# Fitting a minibinder to a bacterial HAD family hydrolase

This site on a bacterial HAD family hydrolase poses a problem of mixed chemistry. A leucine and neighbouring alanines offer a modest nonpolar patch on its helices, while histidines, lysines, a glutamate and an asparagine lie close by. A binder has to cover the nonpolar surface while leaving the polar groups either partnered or in water.

Target sequence: MTQFHCDAILFDLDGVLVDSTALIEHHWNLWAKRHGLNLQEILAISHGRRSIDTIQMIAPFLSAESEARLLEDAEEKDTEGLVALPGVARLLNTLDPQRWAVVTSGTPNIATNRLRATGLPLPAILVTAHDVTHGKPDPEGYLKAANLLGIPAHKCLVIEDAPAGIQAAHAAHMQAIAVSTTHAPEALQVAEACIPSLEALNISKSSASTIMITLTEHCGSSKY

Starting minibinder, 63 residues: MFKNLTPEDEELYDELSKFPYEKQRAFLKELLGLDDFVEFFEKLDNSPAFREAFRKALKEELK

Predicted complex (target, then binder):
């Protein structure tokens, strides 16, 4: 039985809390078509990164700032069909609000609109693309979230769906549990564990400040 | 999780972690000569000489 101890949980947003992967890919597809670019090359690196960073990598001949703003403006208005991922609402409502945060590569408006559209609580601490100089896989976002919670980095646990985010967690000296919503488990093997959904997390207290997390399911354990 | 820190050294890191993020970055760069947290965490856990330097630098900053 896999167990973790931490003082706080730091959640990625897209593909962890909110079922937004298809919506994000749709907007990249529209952007790729407008510029005559290959969607699969974009999607190979885009998940977990800020739009500006992805555009800089894929299309350095464009103004990444201008193109990211256009893409992000379209994304923030598009919440149709978004739902919370399974187990998320129950989990977040169980946690002490001072013991969790959200760290996203999205903008403040994108993040708040998606949280509201899915009926999820707004976190007390929300670290976004606009709060960092360096996006994932740089540890800045996760380190800032830990600092704002008042909890040392090594006592935080990250939940992520993307390799860049897991790398950011490890660079921040944090353990990561991967959720296989966006990538196949094979792409997530560097994480300390992989689960198919947040329904696999059982939360309890082991002391006044320490959260114990028990995993009830791992990636690939349910094939039926 | 740190493998090699004494309770005193862990308490000093906890004190650094309470500073605003940008002040922590400045401490790393200006007092320890480090540009990133990856190297900081690795050296803190694995270098006794670095822990001594960290201890001296942080105690002076906390004065």
């Amino acid at each position: 039985m896999t167990q973790f101890h931490c003082d706080a949980i730091l959640f990625d947003l897209d593909g962890v809390l909110v079922d937004s992967t298809a919506l994000i890919e749709h907007h990249w597809n529209l952007w790729a078509k407008r510029h005559g670019l290959n969607l699969q090359e974009i999607l190979a690196i885009s998940h977990g990164r800020r739009s500006i960073d992805t555009i800089q990598m894929i299309a350095p001949f464009l103004s990444a700032e201008s193109e990211a703003r256009l893409l992000e403006d379209a994304e923030e208005k598009d919440t149709e069909g978004l739902v919370a991922l399974p187990g998320v609402a129950r989990l977040l409502n169980t946690l002490d609000p001072q013991r969790w945060a959200v760290v996203t590569s999205g903008t403040p408006n994108i993040a708040t609109n998606r949280l509201r559209a899915t009926g999820l609580p707004l976190p007390a601490i929300l670290v976004t693309a606009h709060d960092v100089t360096h996006g994932k896989p740089d540890p800045e976002g996760y380190l800032k979230a830990a600092n704002l919670l008042g909890i040392p980095a090594h006592k935080c646990l990250v939940i992520e769906d993307a390799p860049a985010g897991i790398q950011a967690a490890h660079a921040a000296h944090m353990q990561a549990i991967a959720v296989s919503t966006t990538h196949a488990p094979e792409a997530l093997q560097v994480a300390e564990a992989c689960i198919p959904s947040l329904e696999a997390l059982n939360i309890s207290k082991s002391s006044a400040s320490t959260i114990m997390i028990t995993l009830t399911e791992h990636c690939g354990s349910s094939k039926y | 999780m740190f493998k090699n820190l004494t309770p005193e050294d862990e308490e000093l890191y906890d004190e650094l972690s309470k500073f605003p993020y940008e002040k922590q970055r400045a401490f790393l760069k200006e007092l320890l000569g480090l540009d990133d947290f990856v190297e900081f965490f690795e050296k803190l856990d694995n270098s006794p000489a670095f822990r001594e330097a960290f201890r001296k630098a942080l105690k002076e900053e906390l004065k």

All structures and binding outcomes here are computer predictions, not measurements.

In the starting model, the binder's helix 3 lays Phe37, Val38 and Phe41 across target Leu143, Ala171, Ala172 and His173. Binder Phe2 and helix 1 gather around the target loop carrying His154. Binder Ser17, Phe19 and Tyr21 make backbone hydrogen bonds with target Asn147, and binder Glu22 pairs with target Lys144. Each round alters the parent sequence, meaning the best design so far, and is judged against it.

## 1. P20L

P20L, in the loop between binder helices 1 and 2, is predicted to bind far more weakly and is dropped. Pro20 only grazes target Asn147, yet with leucine the binder cannot be placed reliably. Proline restricts the backbone, so it may be shaping the turn that lets its neighbours hydrogen-bond to Asn147.

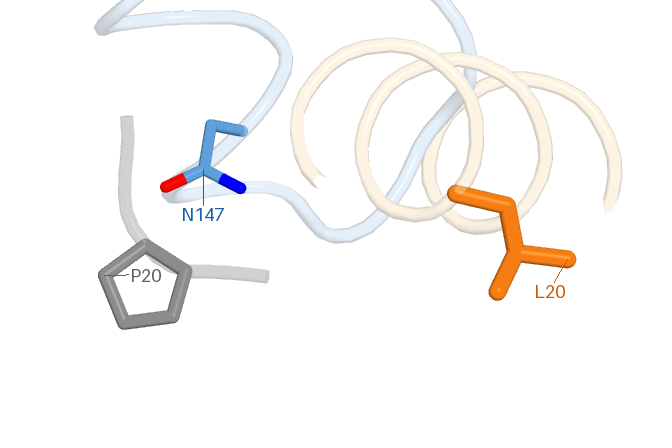
P20L laid onto the parent's pose near target Asn147, with the old side chain gray, the new one orange and the target blue. These views use one predicted model apiece and draw its polar contacts as dashes; the discussion ignores those that don't recur across predictions.

## 2. D14E

With D14E in helix 1, predicted affinity is higher, and the substitution enters the parent sequence. Asp14 rests against target Pro152 and forms a salt bridge with Lys155. Glu14 keeps both interactions and also reaches target His154. The extra methylene probably lets it cover more of this loop without giving up the charge pair.

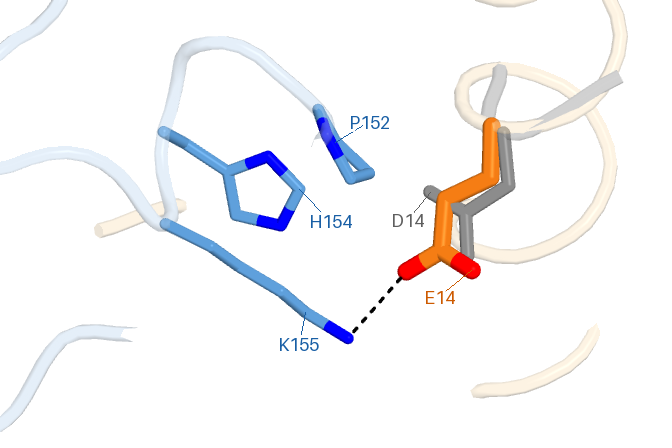
D14E with target Pro152, His154 and Lys155.

## 3. F41Y

F41Y, in helix 3, ranks far lower, so the phenylalanine stays. Phe41 lies against target Leu143, Ala172 and His173, whereas the tyrosine variant has no dependable binding mode. The only addition is a hydroxyl, which may find neither room nor a hydrogen-bond partner on this largely nonpolar patch.

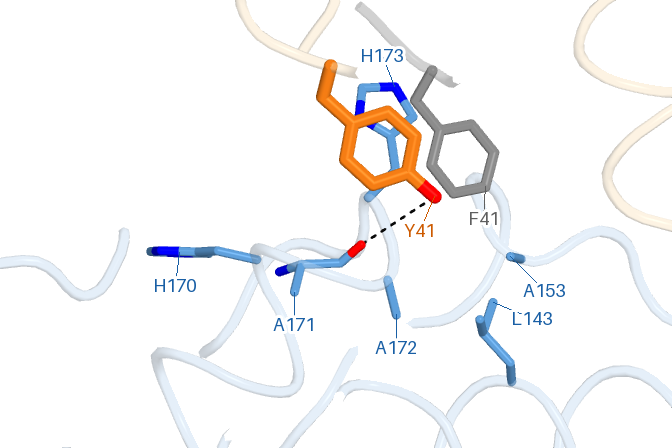
F41Y among target Leu143, Ala153, His170, Ala171, Ala172 and His173.

## 4. A53K

The helix 4 substitution A53K is predicted to bind more tightly and is carried forward. Neither alanine nor lysine makes lasting contact with the target, and elsewhere binder Met1 loses its contact with target Gln175. The contacts do not explain the gain.

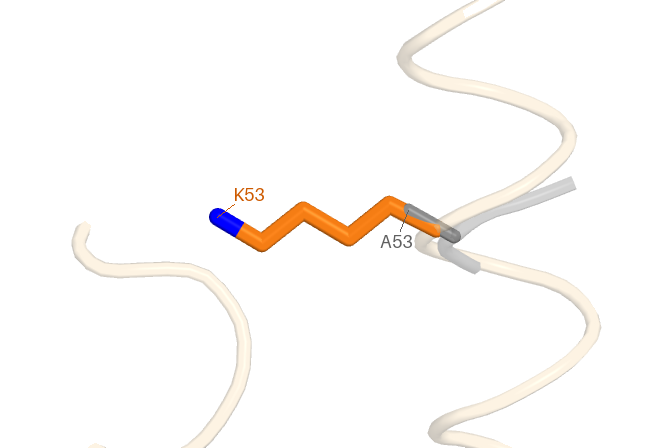
A53K, with no target residue close enough to draw.

## 5. K18R

K18R, at the end of helix 1, leaves predicted affinity about the same, and the parent sequence keeps its lysine. Both side chains merely brush target Asn147. Arginine preserves the positive charge, and its guanidinium group picks up no new partner on the target.

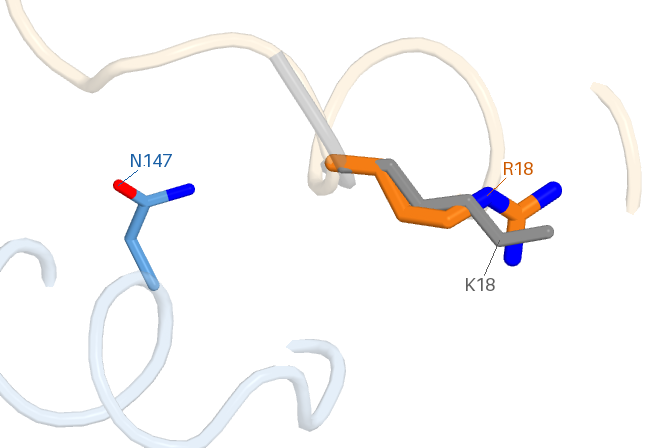
K18R beside target Asn147.

## 6. F41W

F41W is predicted to bind far worse and is set aside. The fit of binder Phe41 against target Leu143, Ala172 and His173 gives way to an uncertain complex. Tryptophan is still aromatic, but its larger indole probably cannot settle into the space that the phenyl ring fills.

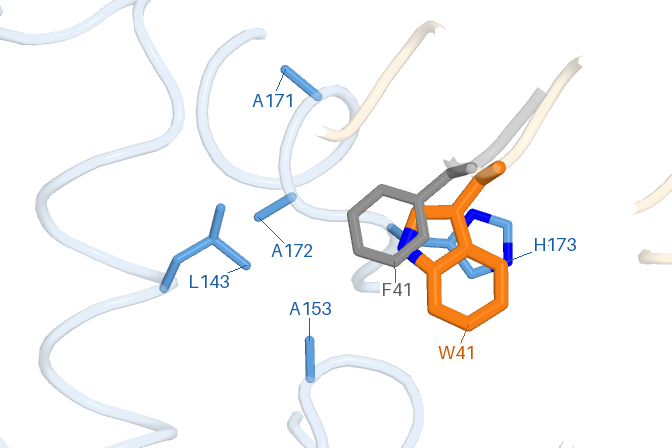
F41W laid onto the parent's pose, with target Leu143, Ala153, Ala171, Ala172 and His173.

## 7. E10R

Predicted affinity is far lower with E10R in helix 1, which is not kept. Glu10 lies against target His154 and hydrogen-bonds to it, while the arginine variant yields no trustworthy placement. Reversing the charge removes a hydrogen-bond acceptor and puts a long cation near target Lys155, and either effect could contribute.

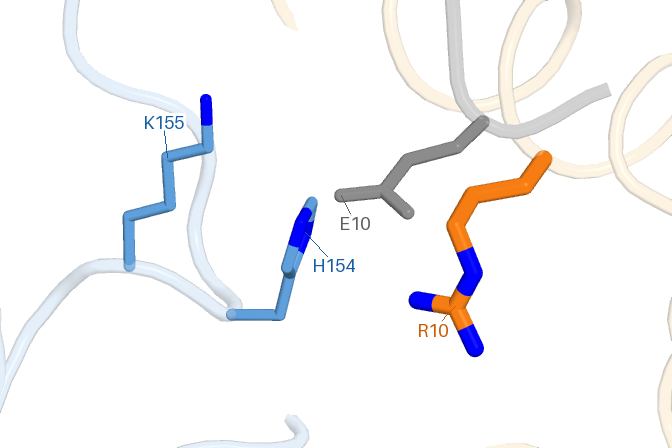
E10R with target His154 and Lys155.

## 8. Y21W

Y21W, at the start of helix 2, ranks far below the parent sequence and is discarded. Tyr21 spreads over target Glu140, Leu143 and Lys144, besides making its backbone hydrogen bond with Asn147. With tryptophan, no well-defined complex emerges. The tyrosine ring seems to suit the leucine and the aliphatic stems of the charged residues, where a broader ring may not fit.

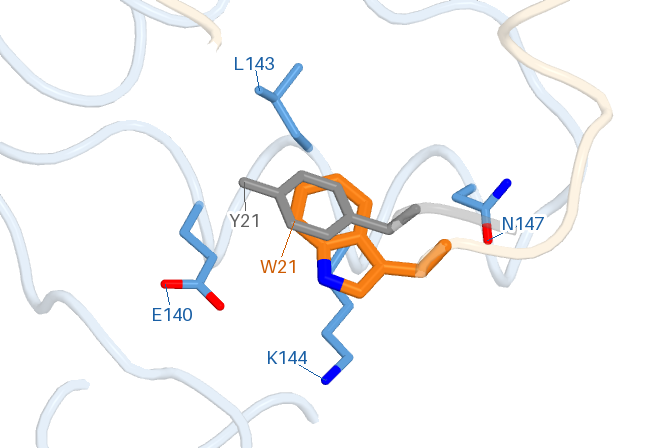
Y21W with target Glu140, Leu143, Lys144 and Asn147.

## 9. F19M

F19M, in the loop after helix 1, is predicted to bind more weakly, so Phe19 remains. The backbone hydrogen bond with target Asn147 survives, but binder Glu14 no longer rests on target His154. A flexible methionine may support the end of helix 1 less well, which would make the cost indirect.

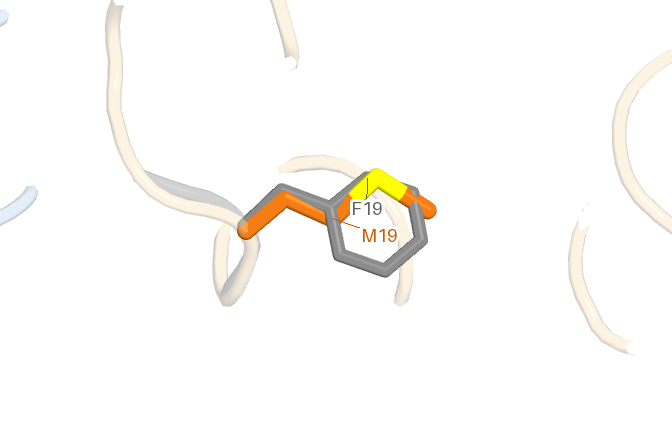
F19M, with no target residue near enough to show.

## 10. F2M

The F2M variant, altered in the binder's N-terminal loop, ranks far lower and is not adopted. Phe2 sits against target His154 and His173, and with methionine the binder's position becomes uncertain. Methionine is hydrophobic too, so the loss suggests that these histidines favor a flat aromatic partner.

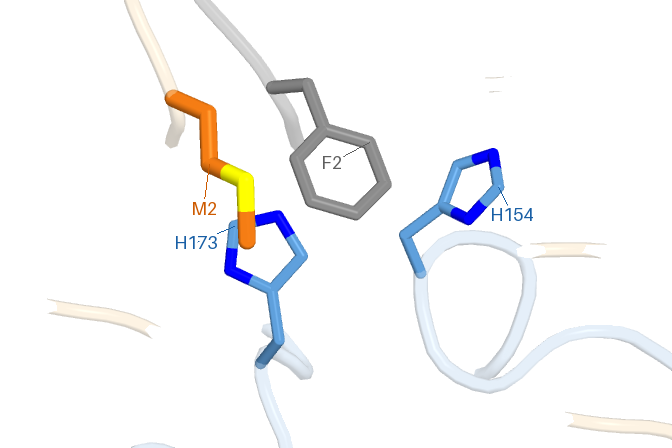
F2M with target His154 and His173.

## 11. E15D

E15D, in helix 1, ranks about level with the parent sequence, which stays as it is. Neither acid engages the target consistently. The backbone hydrogen bond between binder Tyr21 and target Asn147 disappears, suggesting that this particular bond can be spared.

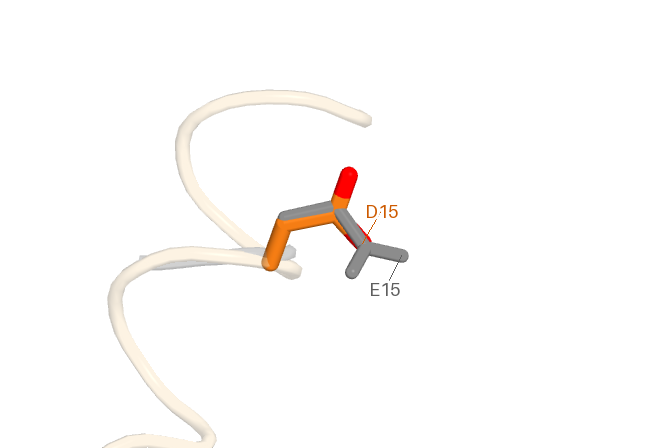
E15D, with no target residue within drawing range.

## 12. F41I

With F41I, the binder is predicted to bind far more weakly, and the substitution is dropped. Where Phe41 spans target Leu143, Ala172 and His173, Ile41 meets only Ala171, and the binder docks differently. A shorter, beta-branched side chain apparently cannot reproduce the ring's reach across the patch.

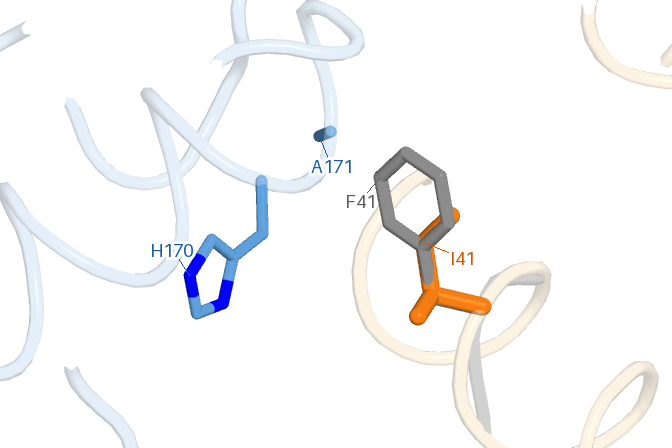
F41I with target His170 and Ala171, the old binder laid onto the new pose.

## 13. L16F/K18R/R25A/V38P

L16F/K18R/R25A/V38P is predicted to bind better, and all four substitutions join the parent sequence. Binder positions 16 in helix 1 and 25 in helix 2 have no persistent target contact before or after. Arg18 skims target Asn147 as lysine does, and Pro38 in helix 3 takes over valine's contact with target Ala171.

Proline might stiffen its end of the helix, and the changes at 16 and 25 might adjust the binder's own packing, but the contacts reveal no cause. K18R alone makes little difference in round 5 and the others are never isolated, so the gain belongs to the set.

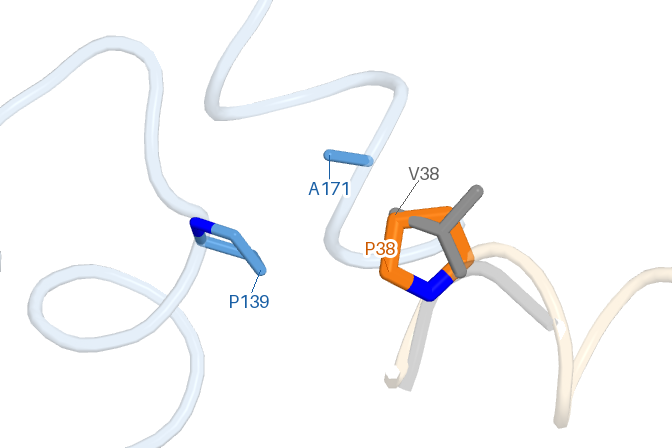
V38P with target Pro139 and Ala171.

## 14. F2M

F2M, now made in the updated parent sequence, again gives far lower predicted affinity and is rejected. This time the model shows what changes. Unlike Phe2, Met2 misses target His154 and only just reaches His173. Binder Glu10 also loses both its hydrogen bond and its packing with His154, so the ring may help hold neighbouring contacts in register.

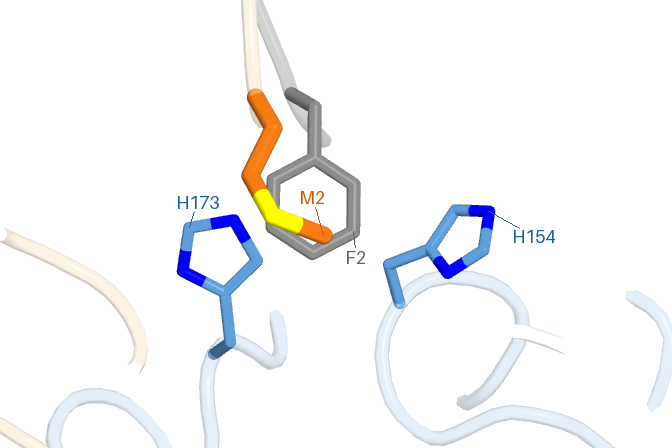
F2M shown with target His154 and His173.

## 15. F19L

F19L is predicted to bind about as well as the parent sequence, which retains Phe19. Leucine preserves the loop's backbone hydrogen bond with target Asn147, so an aromatic ring appears unnecessary here. Branched leucine may support the loop better than methionine does in round 9, although the two are tested in different parents.

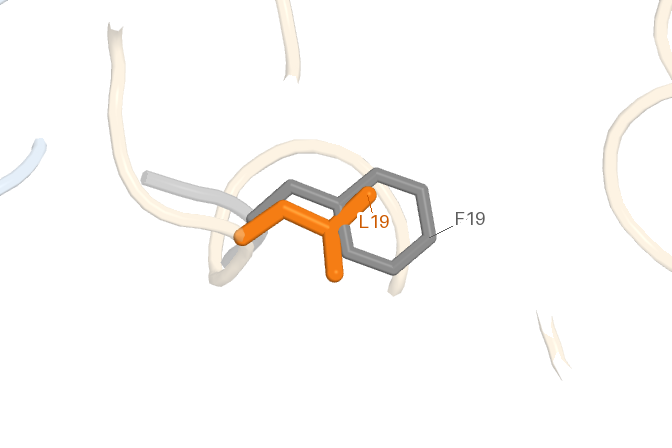
F19L, with no target residue close enough to appear.

## 16. F41L

F41L ranks far lower, leaving the parent sequence unchanged. In place of binder Phe41's contacts with target Leu143, Ala172 and His173, there is no reliably modelled complex. Leucine lacks isoleucine's beta branch yet also fares poorly, which points to the size and flatness of the phenyl ring as what suits this patch.

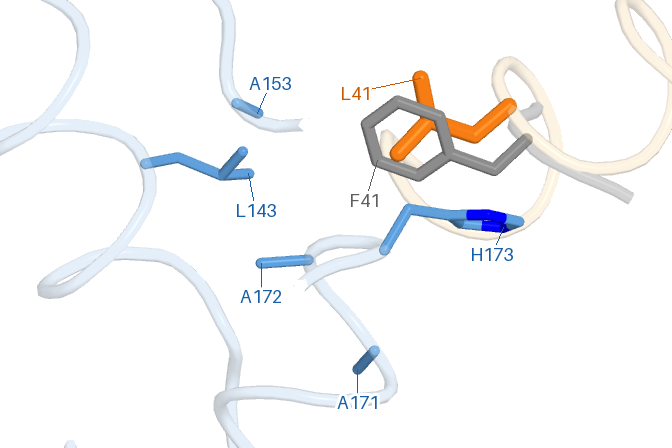
F41L among target Leu143, Ala153, Ala171, Ala172 and His173.

## The resulting design

Best sequence overall: MFKNLTPEDEELYEEFSRFPYEKQAAFLKELLGLDDFPEFFEKLDNSPAFREKFRKALKEELK

This design carries D14E/L16F/K18R/R25A/V38P/A53K and is predicted to bind far more tightly than the start, with a confidently modelled interface. Most starting contacts persist. Binder Glu10 and Glu14 now lie against target His154, and binder Met1 makes a backbone hydrogen bond with target His173, while the bond between binder Tyr21 and target Asn147 is absent.

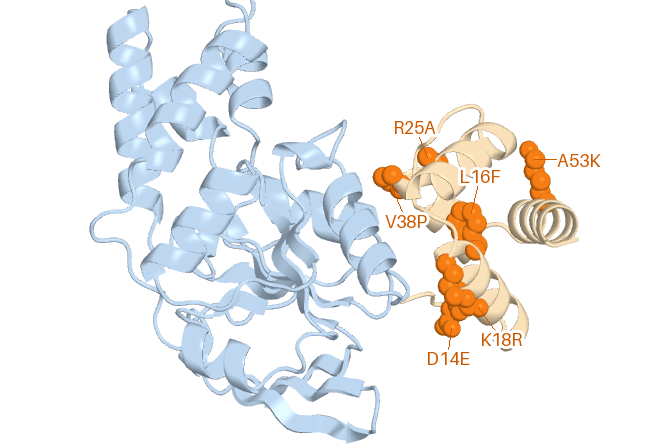
The whole final complex, with the target pale blue, the binder pale orange and side chains that differ from the start as orange spheres.

## What this target wants from a binder

The predictions favor closely fitted aromatic side chains: binder Phe41 on target Leu143, Ala172 and His173, binder Phe2 against target His154 and His173, and binder Tyr21 across target Glu140, Leu143 and Lys144. Binder Phe37 and a compact nonpolar residue at 38, proline in the best design, complete the hydrophobic cover, though neither position is tested alone.

At the target's His154 and Lys155 loop, they favor acidic partners, with glutamate at binder positions 10 and 14. Target Asn147 is met through backbone hydrogen bonds from binder residues 17 and 19, in a turn that does best with Pro20 and with phenylalanine or leucine at 19. The salt bridge from binder Glu22 to target Lys144 persists but is never probed.

The changes to avoid in the binder, by these predictions, are arginine at 10, methionine at 2 or 19, leucine at 20 and tryptophan at 21. At position 41, larger, more polar and aliphatic replacements all rank far lower, leaving phenylalanine as the favored side chain.